Designing a nanobody against an IS200-like transposase

How can a binder cover the nonpolar side chains of a beta sheet while also accommodating the histidines and arginines that lie among them? Nonpolar groups favor burial, but polar and charged groups pay a price for losing water unless they find a partner. That was the problem posed by this site on the Transposase IS200 like protein from Methylophaga.

The target sequence was: MARLPRLVLPDQPLHIMHRGNNRQNIFENEEDMARILDDIAESRAKTDCQLHAYVVMTNHLHLLLSLKDKHELTVFMQSMTNRYVRYFNASRKRTGTIWENQWGQSV

The starting nanobody (VHH) was: QVQLQESGGGLVQAGGSLRLSCAASGSVSNFIYLGWYRQAPGKQRELVAVIFGRTIVSADSVKGRFTISRDNAKNTVYLQMDSLRPEDTAVYYCNAIPEEDPDPYYWGQGTQVTVSS

Backbone model:
């Protein structure tokens, strides 16, 4: 399927969805929920991100955020996902990836 | 899949009101994101208002004048536009995103709103 190039319009809200590998549950308890919110906060500190809204489900999350460009989106997403996978793996004594290869986004 | 049908656009004098409707049909009934964007001539498409989960997010330019709502039983999202201004003139697009699948996201064909001074 052909997809449009990823597009970040400055300061316009962007919807992001990211999901666990094979739709596995990755947010299973209150500690996981608190941790991903902390990871989001730390990742916002690295960028000029405005977070408008979020929803955390058991196997995926949705974010509505505004950023200046594609580079800042990449920095934000890499920071958030890398921080969370380290926590998840440590808490479950596992290794490897937990996220699908690509997040979903729309303008 | 999902098809979006917009209605309610038209020509109105400044200070007037319009109500836009967008009915979603098809096999998907859970949407994390339902809302409205607009695109004026020569400008980029911009967010007007969305219902995102349980949260409503609106552009600053329309706060206090536009109200978004949804009717889950009819799978329909509405945009009540009051105190319309000429700068609200644009094509208004309905947008819907399923909860479980980020692709494809769905757009209506657009409905023209023209506000005369």
């Amino acid at each position: 399927m052909a997809r449009l190039p990823r597009l970040v319009l400055p300061d316009q809200p962007l919807h992001i969805m990211h999901r666990g590998n094979n739709r596995q549950n990755i947010f299973e308890n209150e500690e996981d929920m608190a941790r991903i919110l902390d990871d989001i906060a730390e990742s916002r500190a690295k960028t000029d991100c405005q977070l408008h809204a979020y929803v955390v489900m058991t196997n995926h999350l949705h974010l509505l955020l505004s950023l200046k460009d594609k580079h800042e989106l990449t920095v934000f997403m890499q920071s958030m996902t890398n921080r969370y996978v380290r926590y998840f793996n440590a808490s479950r004594k596992r290794t490897g990836t937990i996220w699908e290869n690509q997040w979903g986004q729309s303008v | 899949q999902v098809q979006l049908q917009e209605s309610g656009g038209g020509l109105v004098q400044a200070g007037g009101s319009l109500r836009l409707s967008c009915a979603a049909s098809g096999s998907v009934s859970n949407f994390i994101y339902l809302g409205w964007y607009r695109q004026a001539p020569g400008k980029q498409r911009e967010l007007v208002a969305v219902i995102f989960g349980r949260t409503i997010v609106s552009a600053d330019s329309v706060k206090g004048r536009f109200t978004i709502s949804r009717d889950n039983a009819k799978n329909t999202v509405y945009l009540q536009m009051d105190s319309l201004r000429p700068e609200d003139t644009a094509v208004y697009y309905c947008n819907a995103i399923p909860e479980e699948d980020p692709d494809p996201y769905y757009w209506g064909q657009g409905t023209q709103v023209t506000v005369s001074s």

All structures here were predicted, and each verdict on binding was computed from them, not measured. Residues are numbered sequentially along each chain, without an antibody numbering scheme. Each trial was made on, and compared with, the working design, meaning the best design up to that point.

Trial 1. The first edit was F to L at position 52, in the binder's CDR2. The starting nanobody had no reliable placement on the target, so the phenylalanine's contacts were unknown. The edited design was predicted to bind far better and became the working design. L52 lay against target A53, Y54, V55, H62 and L64, a largely nonpolar patch on the strands. Leucine probably fitted a space there that suited a rigid aromatic ring poorly.

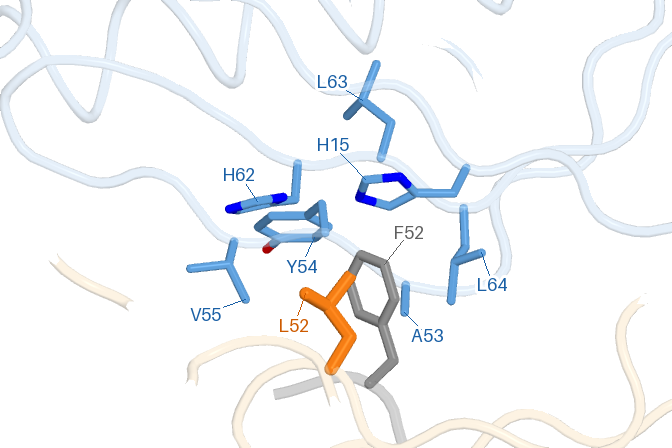
F to L at position 52, with the old side chain in gray, the new one in orange, and target residues including A53, Y54, V55, H62 and L64 in blue. Here and below, any dashes link polar atoms that lie close in one sampled model; some don't hold up in repeat predictions, and the text doesn't count them.

Trial 2. Two CDR3 edits came together, P to V at position 104 and Y to E at position 105. Neither old residue had a persistent contact with the target. The pair ranked better, and both were carried forward. V104 found no lasting partner, while E105 formed a hydrogen bond to target S106. Elsewhere, binder Y37 gained contact with target V107, and binder L47 with target L64. The nanobody may have settled differently on the sheet, but neither edit could be credited alone.

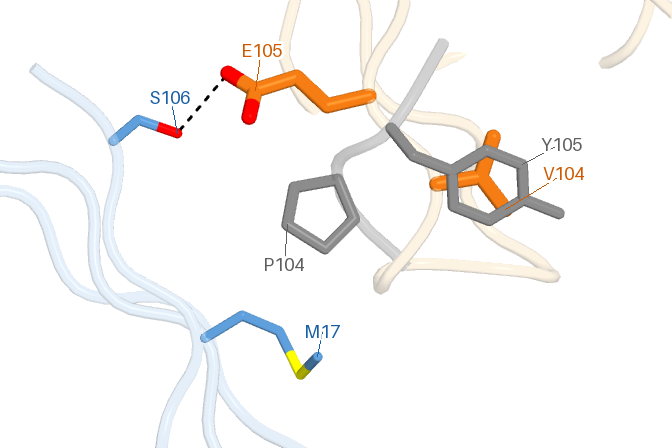
P to V at position 104 and Y to E at position 105, with target M17 and S106.

Trial 3. In CDR2, the edit was V to Y at position 57, where valine had rested on target H52 and L64. Predicted affinity was higher, and the tyrosine joined the working design. Y57 kept both contacts and also reached target P13. Aromatic rings often pack well against proline, and the larger side chain probably covered surface that valine could not.

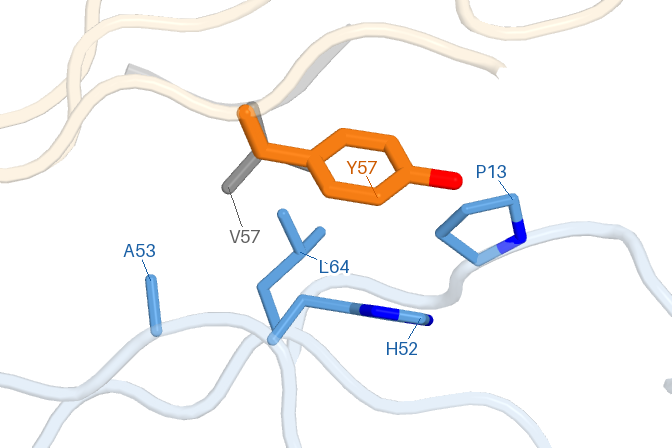
V to Y at position 57, with target P13, H52, A53 and L64.

Trial 4. This trial combined L to Y at position 52 with V to F at position 104. The leucine had been lying against target A53, Y54, V55 and H62, whereas the valine had no regular partner. The design ranked far worse, and both edits were dropped. It could no longer be placed reliably on the target. An aromatic ring at 52 was the likelier cause, given the starting phenylalanine, although the two edits were not separated.

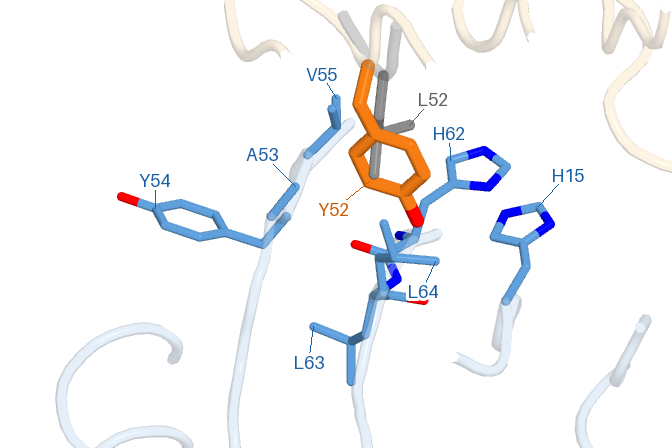
L to Y at position 52, with target residues including A53, Y54, V55 and H62.

Trial 5. Next came E to P at position 99, in CDR3, where the glutamate had leaned on target M57. The edit was expected to reduce affinity sharply and was not kept. P99 only grazed target M57 and H60. Glutamate's methylene groups can pack against methionine while its charge stays in water. Proline probably lacked that reach, and it may also have bent the loop unfavorably.

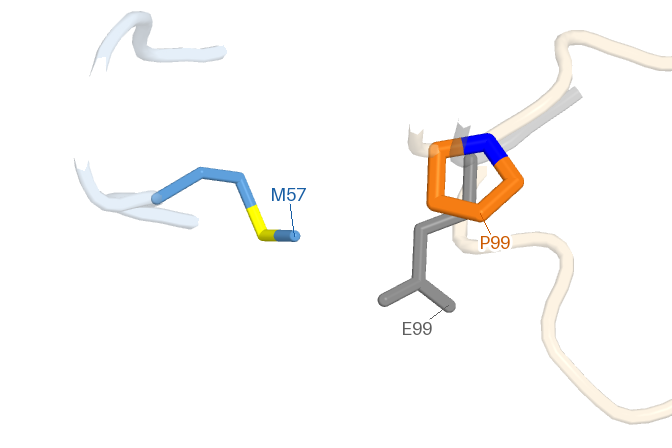
E to P at position 99, with target M57.

Trial 6. The edit E to D at position 105 shortened a CDR3 side chain that, in the working design, now only brushed target S106. Predicted affinity was about the same, and E105 stayed. The aspartate made no consistent contact, which suggested that the link to target S106 contributed little.

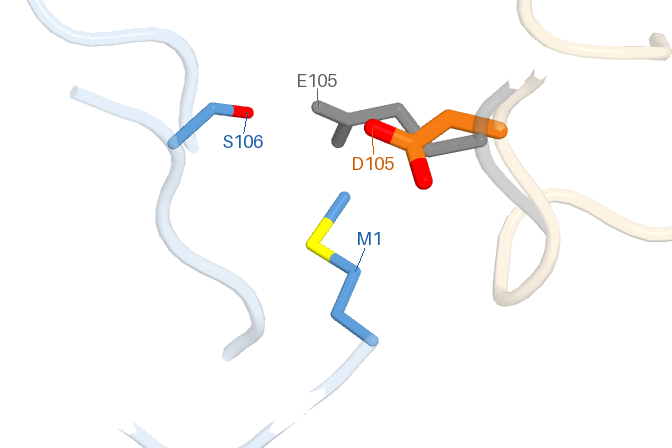
E to D at position 105, with target M1 and S106.

Trial 7. Also in CDR3, D to Y at position 103 replaced an aspartate that formed salt bridges with target R19 and R23. This design was predicted to bind worse and was set aside. The tyrosine touched target R3, M17, R19 and G104 and made a hydrogen bond to target E100, while binder D101 picked up a salt bridge to target R19. Those new contacts apparently did not make up for losing a negative charge placed to meet both arginines.

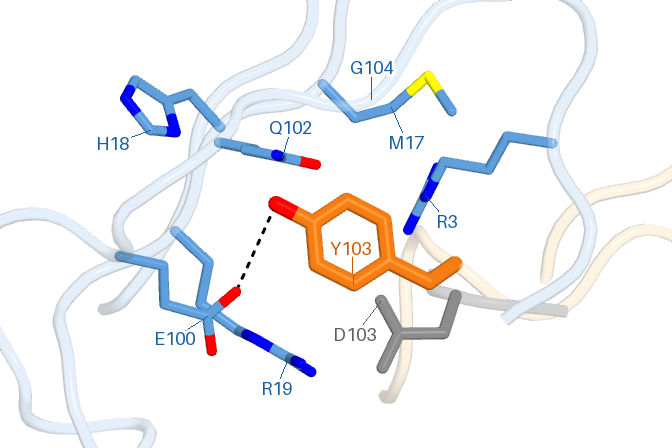
D to Y at position 103, with target residues including R3, M17, R19, E100 and G104.

Trial 8. The neighboring edit was P to G at position 102, where the proline had sat against target M17 and H60. The design ranked worse, so the proline remained. Glycine made only glancing contact with target M17, H60 and H62, although binder D103 now touched target M17. Removing the ring probably cost both nonpolar packing and some of the stiffness that shaped CDR3.

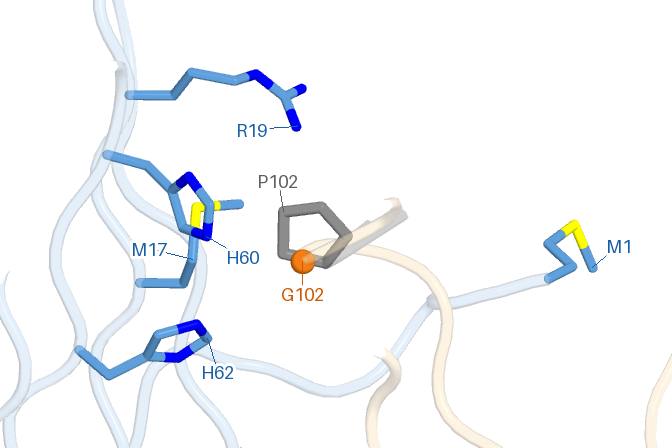
P to G at position 102, with target residues including M17, H60 and H62.

Trial 9. Back in CDR2, the edit was L to S at position 52, the residue that covered target A53, Y54, V55 and H62. It was predicted to destabilize the complex severely and was rejected. No dependable binding arrangement emerged. Because this edit came alone, it showed how much the predicted complex relied on position 52. Serine was presumably too small and polar to cover the patch.

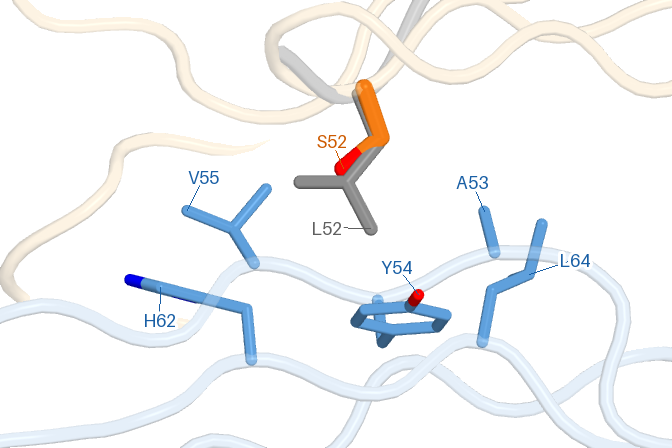
L to S at position 52, with target A53, Y54, V55, H62 and L64.

Trial 10. Here L to G at position 52 was paired with D to A at position 103. The leucine had contacted target A53, Y54, V55 and H62, and the aspartate had paired with target R19 and R23. Predicted affinity was far lower, and the working design stood. The nanobody again had no trustworthy position on the target. Lost packing and lost charge pairing could both have contributed, in shares this trial could not resolve.

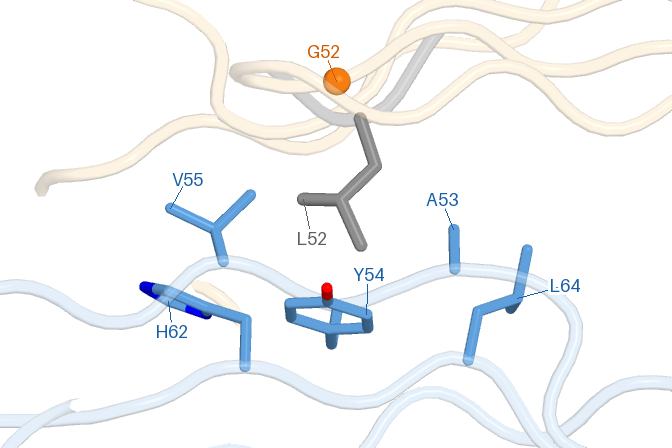
L to G at position 52, with target A53, Y54, V55, H62 and L64.

Trial 11. The edit P to N at position 102 put a polar amide where the CDR3 proline had met target M17 and H60. The design was predicted to bind far worse and was discarded. N102 touched target M17 and G104 but no longer target H60. Binder I97 gained contact with target H15, and binder D101 formed a salt bridge with target R19, while framework residue L47 lost target L64. Such scattered changes suggested a shifted pose, consistent with proline holding the loop in shape.

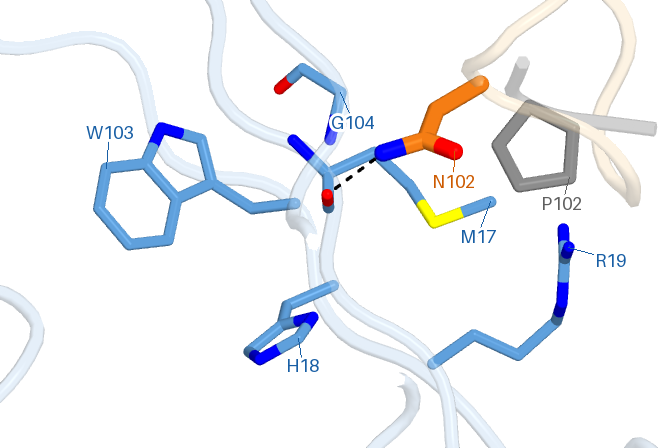
P to N at position 102, with the old binder laid onto the new pose and target residues including M17, R19 and G104.

Trial 12. Near the base of CDR3, the edit was I to L at position 97. The isoleucine had made only light contact with target H15 and H62. The design ranked worse, and isoleucine was retained. Leucine skimmed target H15 alone. Contacts this faint did not explain the result well, though isoleucine's branching close to the backbone may have helped support the loop.

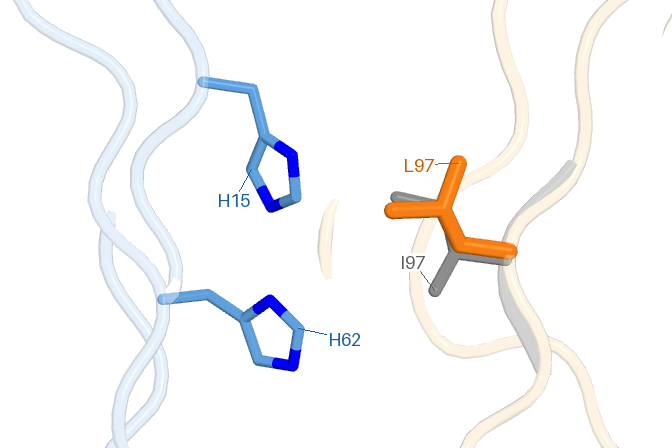
I to L at position 97, with target H15 and H62.

Trial 13. In CDR2, T to G at position 55 removed a side chain that rested on target A53. The design was predicted to bind about as well as before, and the working design kept T55. Glycine had no sustained contact with the target, so the threonine's packing seemed dispensable.

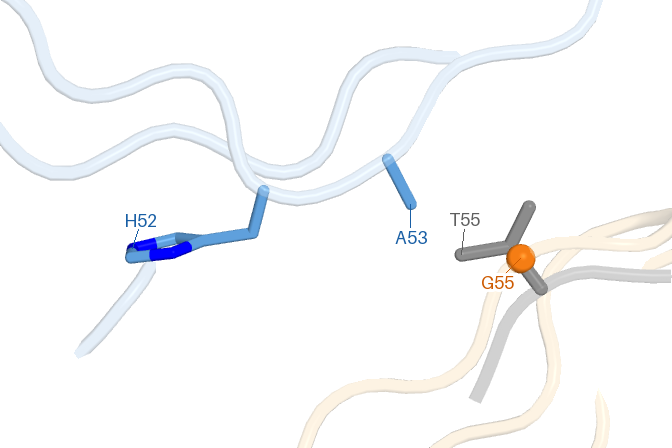
T to G at position 55, with target H52 and A53.

Trial 14. At the same site, T to F at position 55 put a large ring in place of the threonine beside target A53. The ranking was essentially unchanged, and the edit was not adopted. F55 reached target A53 and Y54, but binder L52 lost its own contact with that tyrosine. The ring may simply have taken over surface that was already covered.

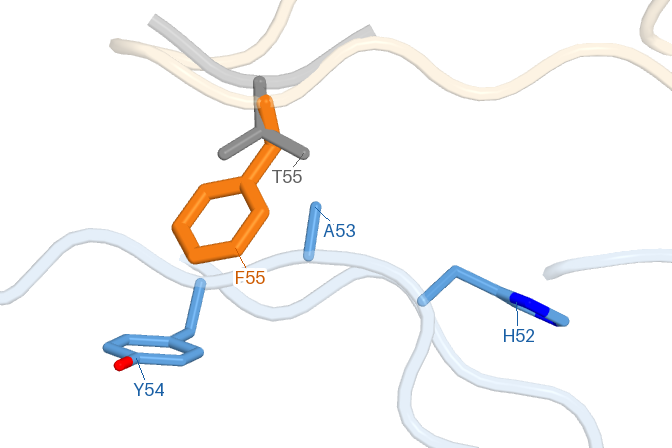
T to F at position 55, with target H52, A53 and Y54.

Trial 15. The edit Y to W at position 57 enlarged the CDR2 aromatic residue that lay across target P13, H52 and L64. Predicted affinity stayed about level, and Y57 remained. Tryptophan held the same contacts and added a hydrogen bond to target H52. Either ring apparently covered this surface adequately, and a new hydrogen bond often gains little when it replaces one to water.

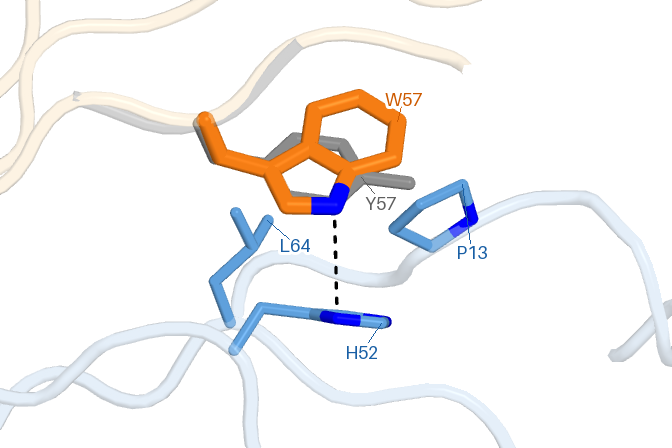
Y to W at position 57, with target P13, H52 and L64.

Trial 16. This trial joined R to E at position 54, in CDR2, with E to P at position 99. The arginine had no stable target partner, and the glutamate had touched target M57. The pair was expected to reduce affinity greatly, and neither edit was kept. E54 found no lasting partner either. P99 made a backbone hydrogen bond to target H60, and binder I32 gained contact with target M57. The proline alone had caused a large predicted loss in trial 5, so it was the probable cause here, and the charge reversal did not rescue it.

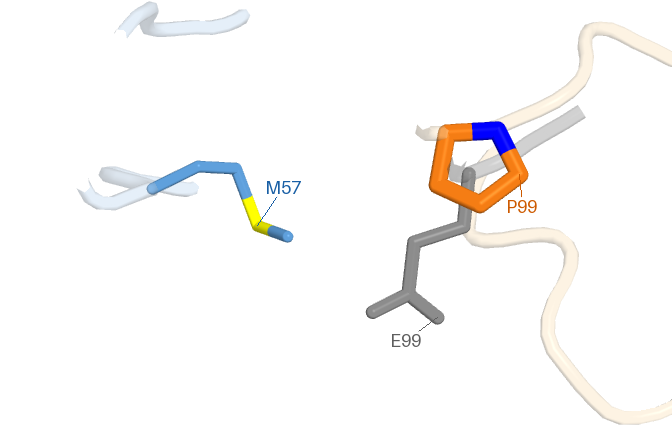
E to P at position 99, shown with target M57.

Trial 17. The edits were T to Y at position 55 and E to W at position 99, whose old side chains had contacted target A53 and M57, respectively. The design ranked far worse and was not carried forward. Y55 lay on target A53 and Y54, binder L52 lost target Y54, and W99 still touched target M57. Phenylalanine at 55 had made the same trade without a penalty, so suspicion fell on the tryptophan, through its bulk or the missing charge. The contacts did not settle this, and neither edit was tested alone.

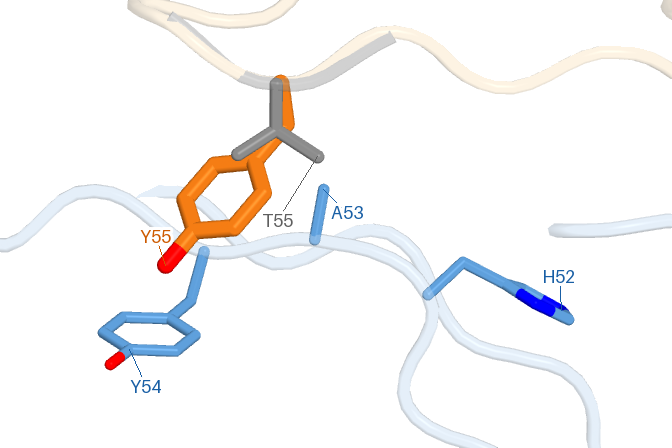
T to Y at position 55, with target H52, A53 and Y54.

The best design overall was the one from trial 3. It carried F to L at position 52, V to Y at position 57, P to V at position 104 and Y to E at position 105. It was predicted to bind far better than the start, and its interface was modelled with confidence.

Its sequence was: QVQLQESGGGLVQAGGSLRLSCAASGSVSNFIYLGWYRQAPGKQRELVAVILGRTIYSADSVKGRFTISRDNAKNTVYLQMDSLRPEDTAVYYCNAIPEEDPDVEYWGQGTQVTVSS

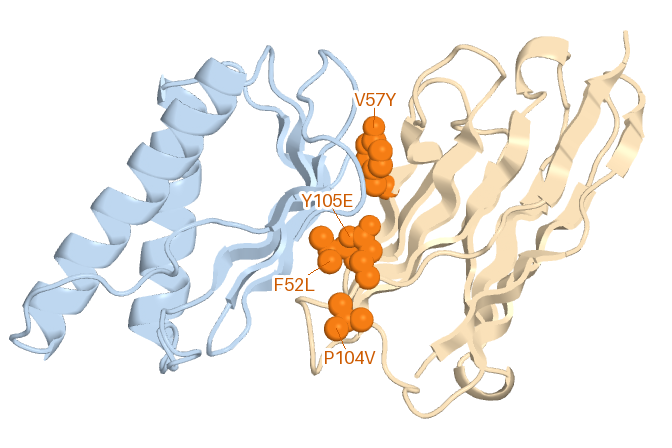
The whole final complex, with the target in pale blue, the binder in pale orange and the side chains that differ from the start as orange spheres.

What, then, did this target want from a binder? In CDR2, the predictions favored a medium-sized aliphatic side chain, leucine, at position 52, against target A53, Y54, V55 and H62. They also favored an aromatic ring at position 57, either tyrosine or tryptophan, across target P13, H52 and L64. In CDR3, they favored glutamate at 99 beside target M57, proline at 102 against target M17 and H60, and aspartate at 103 paired with target R19 and R23, with isoleucine preferred to leucine at 97. Binder I32, Y33 and L47 added packing but were never varied. Position 55 tolerated both glycine and phenylalanine, and position 105 accepted either acidic residue.

The predictions disfavored aromatic or very small residues at binder position 52, proline and probably tryptophan at 99, glycine or asparagine at 102, and giving up the charge at 103. They favored close nonpolar fit, a preserved CDR3 shape and a well-placed negative charge over simply adding contacts.